Nanobody variants against the co-chaperone Jac1

The target is Jac1, the mitochondrial J-type co-chaperone of Schizosaccharomyces pombe.

Target sequence: FHSSSCQSEAKNFYKQFEGDISDPPPKGPFDIDLGALKSSYLRKMKTLHPDVAQGKDAALAQRDSAELSKAYNTLKAPLTRAEYILQLQGINPVSEDISNSDPEFLMEIMDVHENISASRDSPEKLLQLSQENQGRKVQEINEIRKAMESSNWDSALLYVNRLRYWNTIDKILHDL

Starting nanobody, numbered sequentially along the chain: EVQLVESGGGLVQPGGSLTLSCAASGFTFSSSWTAWYRQAPGKKRELVAGITNGGNTNYMDSVKGRFTISRDNAKNSVYLQMNSLRAEDTAVYYCATRVWSQWTYMDVWGQGTLVTVSS

Predicted starting complex, target first:
Amino acid sequence: FHSSSCQSEAKNFYKQFEGDISDPPPKGPFDIDLGALKSSYLRKMKTLHPDVAQGKDAALAQRDSAELSKAYNTLKAPLTRAEYILQLQGINPVSEDISNSDPEFLMEIMDVHENISASRDSPEKLLQLSQENQGRKVQEINEIRKAMESSNWDSALLYVNRLRYWNTIDKILHDL
Amino acid sequence: EVQLVESGGGLVQPGGSLTLSCAASGFTFSSSWTAWYRQAPGKKRELVAGITNGGNTNYMDSVKGRFTISRDNAKNSVYLQMNSLRAEDTAVYYCATRVWSQWTYMDVWGQGTLVTVSS
């Protein structure tokens, strides 16, 4: 069976770290060794630093360092990594149709927003809500991993959309 | 032991009314959402109505306007008022809630109460 991931050679972020991290799903795992990714990123950035390059080569190094940073920042976080893998599969990761398919999920989202609002003046309750939200994120990431490693792209998209909601809530709790 | 106990089911004629009750023990509803589900013979369990900790509600389309979910935190109970009952509402009705411990959760289900709508 042909893999569609090979069609994105010009903008394949995984290729920026070839030899240092595994291929994306379905060929490789969803998880990335973040230590290996960071070490690869830092080593490659040293060779692109303007102090090492001169003239025309300095301008090219600055463009290449921006592209490397974008690849690193995309792959290091589970949500953006998963969205990118869906894009490699030709799937729009931000689809409005997916967001309204699960009334139980939407009820839980509403409940969480209510609890945050009611708890704004209680650091103890806000900490508890943040801990619960981390648990929700972990569970969605586990489902994303399972779906992508079994090439179940419809499920992967569903759980990516769910994780996006929890990441937004995580940001709200962090900014309080 | 965390437990949910449903009550109030029974036999009722079409067009009739019943009130289901769900009492919690070993925990309090005040920190979680609660929902009523139902399962008819040979069918999958489906969400009927839900209520958040703050009192916001959601209903499946076929029961909107006929069923009302409510919450009494002082009595540690959730209720489902069912009006204008139809034969298709015949099912075992379950109360369920999510209970959190740090960053993991357990869904707690009652044993169910049977509602039969028949002439």
């Amino acid at each position: 069976f042909h893999s569609s991931s090979c069609q994105s050679e010009a903008k394949n972020f995984y290729k920026q770290f070839e030899g240092d991290i595994s291929d994306p799903p379905p060929k490789g795992p969803f998880d990335i060794d973040l230590g290996a990714l960071k070490s690869s990123y830092l080593r490659k950035m040293k060779t692109l630093h303007p102090d090492v390059a001169q003239g025309k080569d300095a301008a090219l190094a600055q463009r290449d360092s921006a592209e490397l940073s974008k690849a690193y920042n995309t792959l290091k976080a589970p949500l953006t990594r998963a969205e990118y893998i869906l894009q490699l599969q030709g799937i729009n990761p931000v689809s409005e149709d997916i967001s309204n398919s699960d009334p139980e999920f939407l009820m839980e989202i509403m409940d969480v927003h209510e609890n945050i609002s009611a708890s704004r003046d209680s650091p103890e309750k806000l900490l508890q809500l943040s801990q619960e939200n981390q648990g929700r994120k972990v569970q969605e990431i586990n489902e994303i991993r399972k779906a992508m490693e079994s090439s179940n792209w419809d499920s992967a998209l569903l759980y990516v959309n769910r994780l996006r909601y929890w990441n937004t809530i995580d940001k709200i709790l962090h900014d309080l | 032991e965390v437990q949910l106990v449903e009550s109030g089911g029974g036999l009722v004629q079409p067009g009739g009314s019943l009130t289901l009750s769900c009492a919690a023990s070993g925990f309090t509803f005040s920190s979680s959402w609660t929902a009523w589900y139902r399962q008819a013979p040979g069918k999958k369990r489906e969400l009927v109505a839900g209520i958040t900790n703050g009192g916001n509600t959601n209903y499946m389309d076929s029961v909107k306007g006929r069923f009302t979910i409510s919450r009494d935190n002082a009595k540690n109970s959730v209720y489902l008022q069912m009006n204008s009952l139809r034969a298709e509402d015949t099912a075992v009705y379950y109360c369920a809630t999510r209970v959190w411990s740090q960053w993991t959760y357990m869904d707690v289900w009652g044993q169910g109460t049977l509602v039969t709508v028949s002439s």

All structures and binding outcomes here are computed predictions rather than measurements.

1. Problem: Would W100H in the nanobody's CDR3 tighten or loosen the grip on the target? Solution: Neither, the prediction suggests. W100 rests against target E132 and R136, whereas histidine finds no lasting partner. New contacts elsewhere, including a salt bridge from binder R98 to target D111, may offset the loss. The starting design remains the current lead.

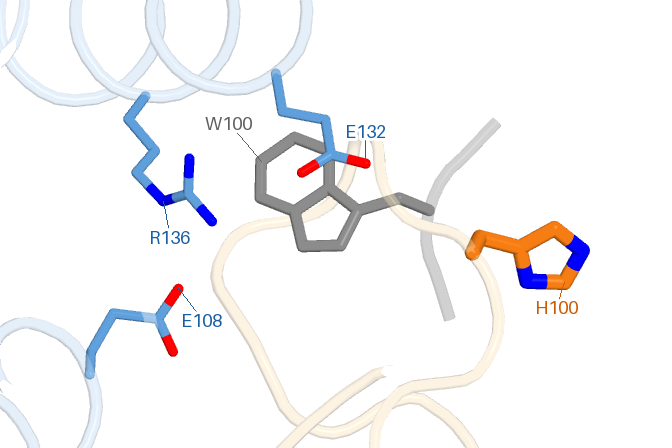
W100H near target E108, E132 and R136, with the old side chain gray, the new one orange and target residues blue. The close-ups each come from a single predicted structure, whose polar contacts are dashed; the text counts only contacts that most of the models share.

2. Problem: Is the interaction likely to be reinforced by N56A in CDR2? Solution: No, it is predicted to stay about as it is. N56 lies against target M110 and hydrogen-bonds to target E114, while alanine only grazes that surface. The contacts do not make clear why losing the bond costs so little. The change is set aside.

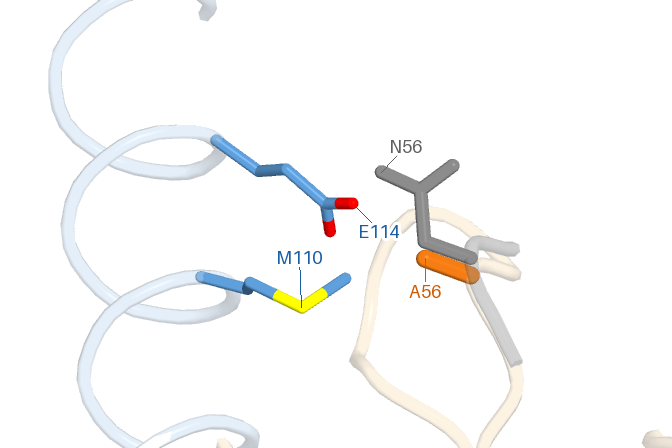
N56A beside target M110 and E114.

3. Problem: Can N56S be regarded as beneficial for engaging the target? Solution: Yes, it is predicted to be beneficial. Serine keeps both the contact with target M110 and the hydrogen bond to target E114. Its shorter side chain may supply that bond with less flexibility to give up, whereas alanine cannot supply it at all. This mutant becomes the current lead.

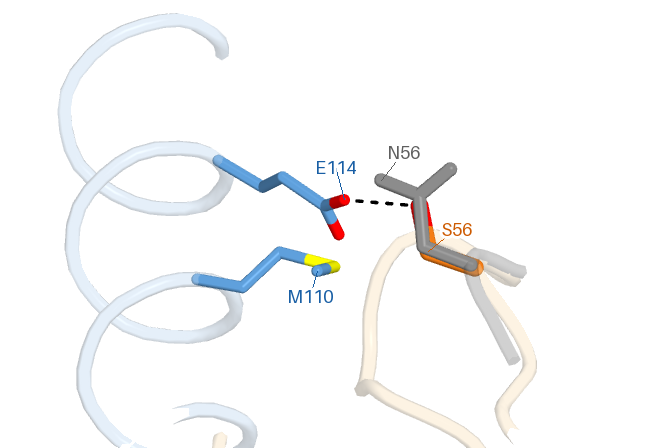
N56S beside target M110 and E114.

4. Problem: Where does the W100R mutant stand relative to the current lead? Solution: About level in predicted binding. Arginine loses tryptophan's contacts with target E132 and R136, and the nanobody shifts its pose. Binder S101 now touches and hydrogen-bonds to target E132, which may compensate. W100 stays.

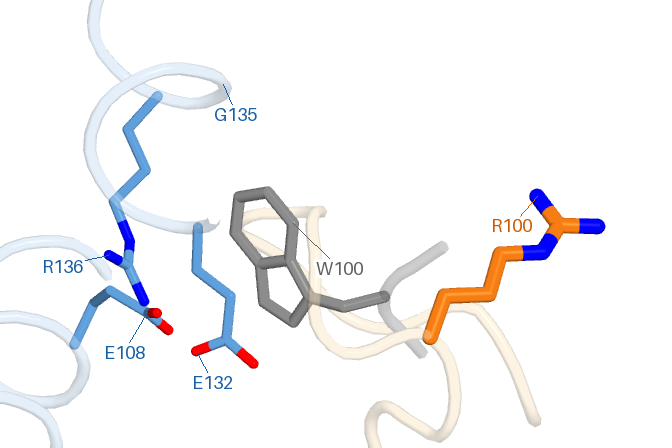
W100R with target E108, E132, G135 and R136.

5. Problem: Would T34F in CDR1 tighten or loosen the grip? Solution: Neither, as modelled. Both threonine and phenylalanine lack a stable contact with the target here. Elsewhere, binder W103 gains contact with target G135, while hydrogen bonds to target D111, N115 and Q139 disappear. The aromatic ring brings no evident net benefit and is not kept.

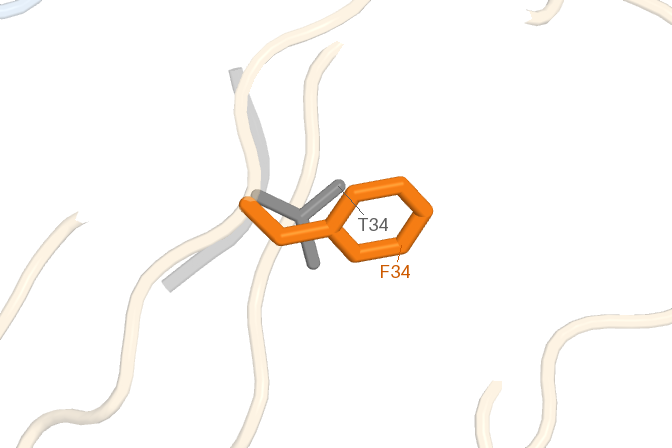
T34F, with no target residue close enough to draw.

6. Problem: Is the interaction likely to be reinforced by T34I? Solution: Yes, it is predicted to be reinforced. Isoleucine makes no lasting target contact either, but binder N53 gains hydrogen bonds to the backbone and side chain of target D111, while binder Y105 loses its bond to target Q139. A branched aliphatic residue may support the neighbouring loops better than threonine or bulky phenylalanine does. T34I joins N56S in the current lead.

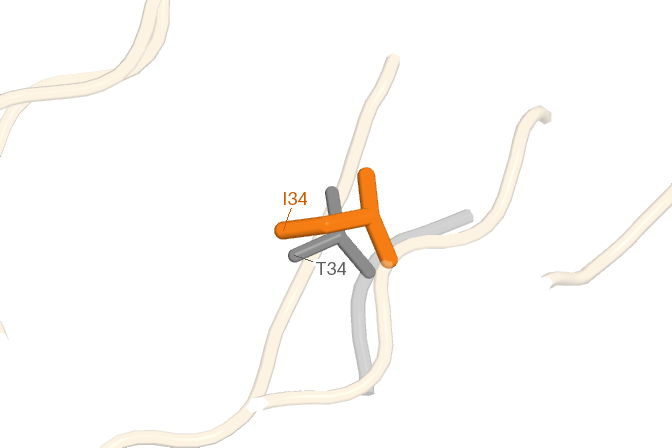
T34I, with no target residue near enough to show.

7. Problem: Can N58I in CDR2 be regarded as beneficial? Solution: Yes, computed binding improves. Asparagine only brushes target P103 and M107, whereas isoleucine nestles against both. Proline and methionine offer a nonpolar surface, which a hydrocarbon side chain probably covers more favorably than a polar amide. The change is carried forward.

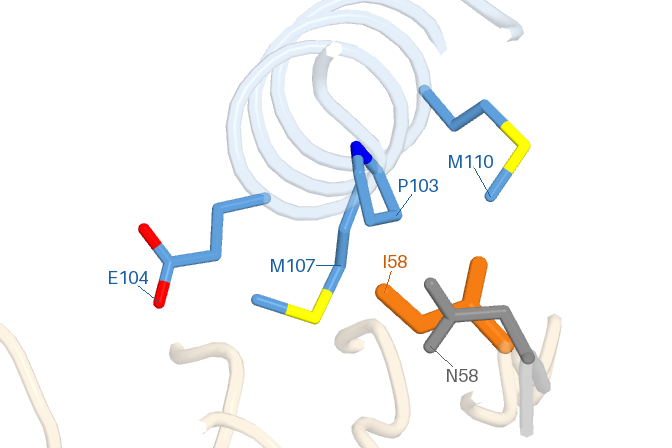
N58I with target P103, E104, M107 and M110.

8. Problem: Where does W103L, in CDR3, stand relative to the current lead? Solution: Roughly level in predicted binding. Leucine preserves tryptophan's contact with target Q131, suggesting that an aromatic ring is unnecessary. Binder A35 gains contact with target M107, while the backbone hydrogen bond between binder Q102 and target E132 is among the losses. The current lead is unchanged.

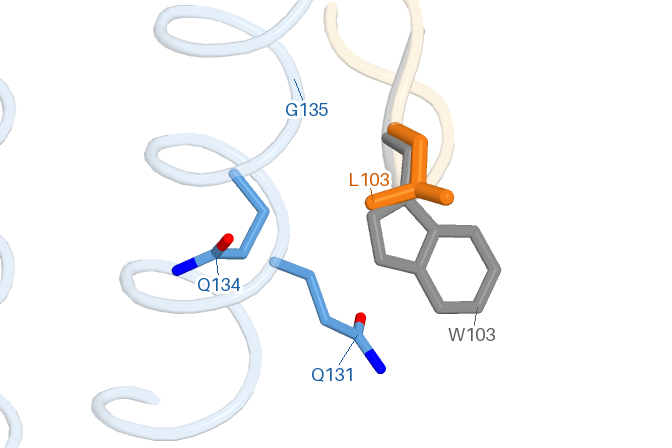
W103L near target Q131, Q134 and G135.

9. Problem: Would W103V tighten or loosen the grip? Solution: Loosen it, according to the prediction. Valine gives up the contact with target Q131 and merely skims target G135. Binder W100 also loses touch with target R136, although binder Y105 gains hydrogen bonds to target E132. Valine is probably too short to span a gap that leucine and tryptophan can bridge, and it is not kept.

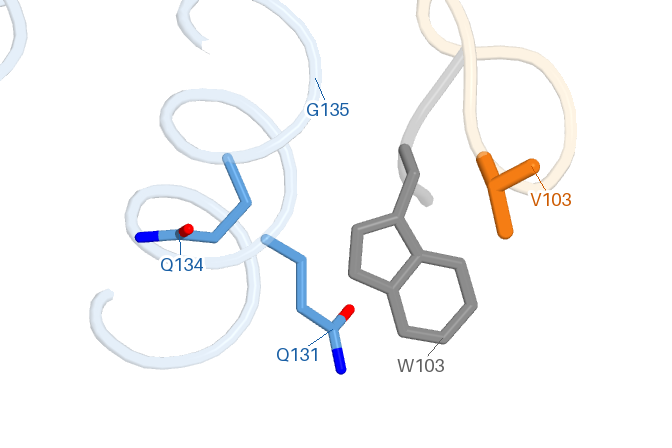
W103V near target Q131, Q134 and G135.

10. Problem: Is the interaction likely to be reinforced by I34V? Solution: No, it is expected to remain much the same. Valine has only a glancing contact with target M107, where isoleucine has no steady one. Both are nonpolar and branch close to the backbone, so they may give similar structural support. I34 stays.

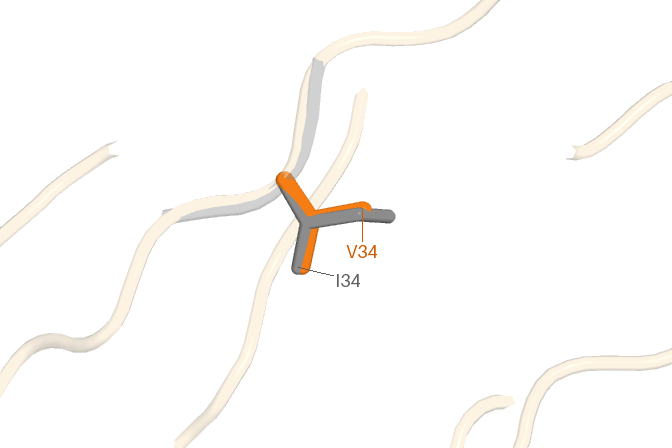
I34V, with no target residue close enough to draw.

11. Problem: Can W103M be regarded as beneficial? Solution: Yes, though the predicted benefit is slight. Methionine retains the contact with target Q131 and extends it to target Q134 and G135. Its long, unbranched side chain may follow the helix surface better than a rigid ring or a shorter, branched residue. This mutant becomes the current lead.

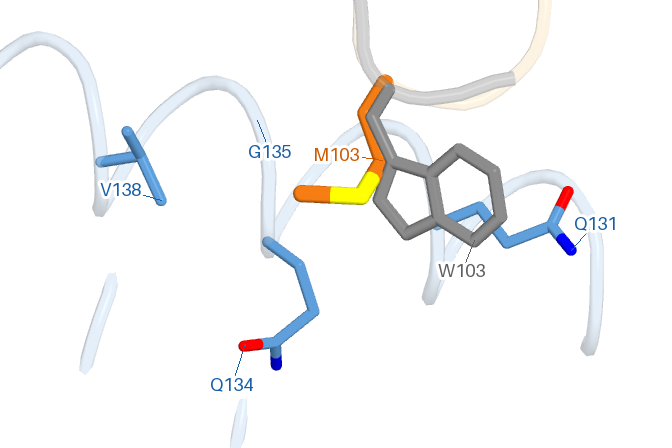
W103M with target Q131, Q134, G135 and V138.

12. Problem: Where does the W100D mutant stand relative to the current lead? Solution: Far behind in predicted binding. Aspartate loses the contacts with target E132 and R136, and binder R98 ends up near the similarly positive target R136. Histidine and arginine forfeit the same contacts at little cost in earlier leads, so charge is a plausible cause. An acid may be poorly tolerated near target E108 and E132. W100 is retained.

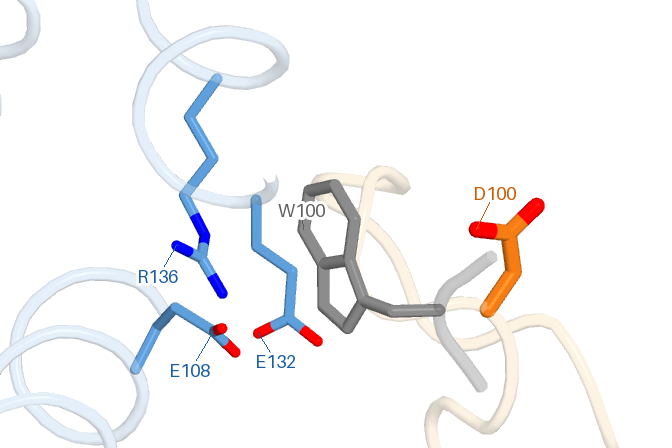
W100D with target E108, E132 and R136.

13. Problem: Would I58Y tighten or loosen the grip? Solution: Loosen it slightly, as modelled. Tyrosine still meets target P103 but loses isoleucine's contact with target M107, and binder L47 no longer rests on target P103. The flat ring may fit this patch less snugly than a compact aliphatic side chain. I58 stays.

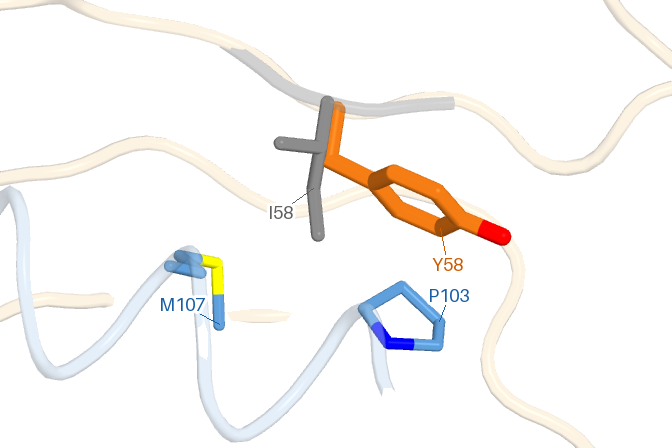
I58Y beside target P103 and M107.

14. Problem: Is the interaction likely to be reinforced by S31I in CDR1? Solution: No, it is predicted to be undermined. The backbone of S31 hydrogen-bonds to target N115, which isoleucine scarcely reaches. Binder N53 also loses hydrogen bonds to target D111. Because the bond at position 31 comes from the backbone, the larger side chain may act by displacing the loop. The change is dropped.

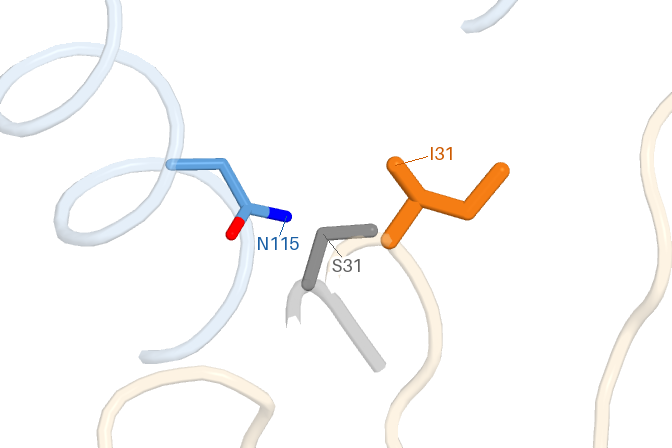
S31I beside target N115.

The best design overall is the mutant T34I/N56S/N58I/W103M, predicted to bind far better than the start.

Its sequence: EVQLVESGGGLVQPGGSLTLSCAASGFTFSSSWIAWYRQAPGKKRELVAGITNGGSTIYMDSVKGRFTISRDNAKNSVYLQMNSLRAEDTAVYYCATRVWSQMTYMDVWGQGTLVTVSS

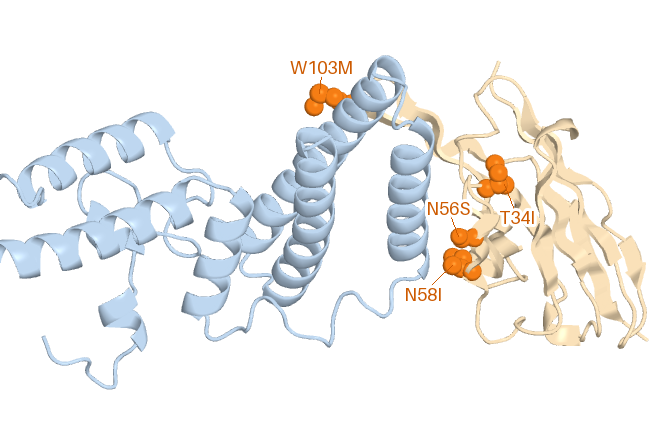
The whole final complex, with the target pale blue, the binder pale orange and side chains that differ from the start as orange spheres.

The predictions favor a binder that covers the nonpolar parts of Jac1's helices while pairing with the polar residues beside them. Binder W33, L47 and I58 cover the patch around target P103 and M107, and isoleucine suits position 58 better than asparagine or tyrosine. Binder Y37 hydrogen-bonds to target E104, and binder R98 forms a salt bridge with target E108. Small or polar binder residues, S31, T52, N53, G54 and S56, hydrogen-bond to the cluster of target D111, E114 and N115, with serine the preferred choice at 56. Several of these positions are never varied, so their roles rest on modelled contacts alone.

Along target Q131 to Q139, binder W100, Q102, M103 and Y105 carry the interface. The predictions favor reach at binder position 103, with a slight edge for methionine, and isoleucine or valine at binder position 34, apparently for indirect support. They disfavor valine at 103, isoleucine at 31 and, most strongly, aspartate at 100.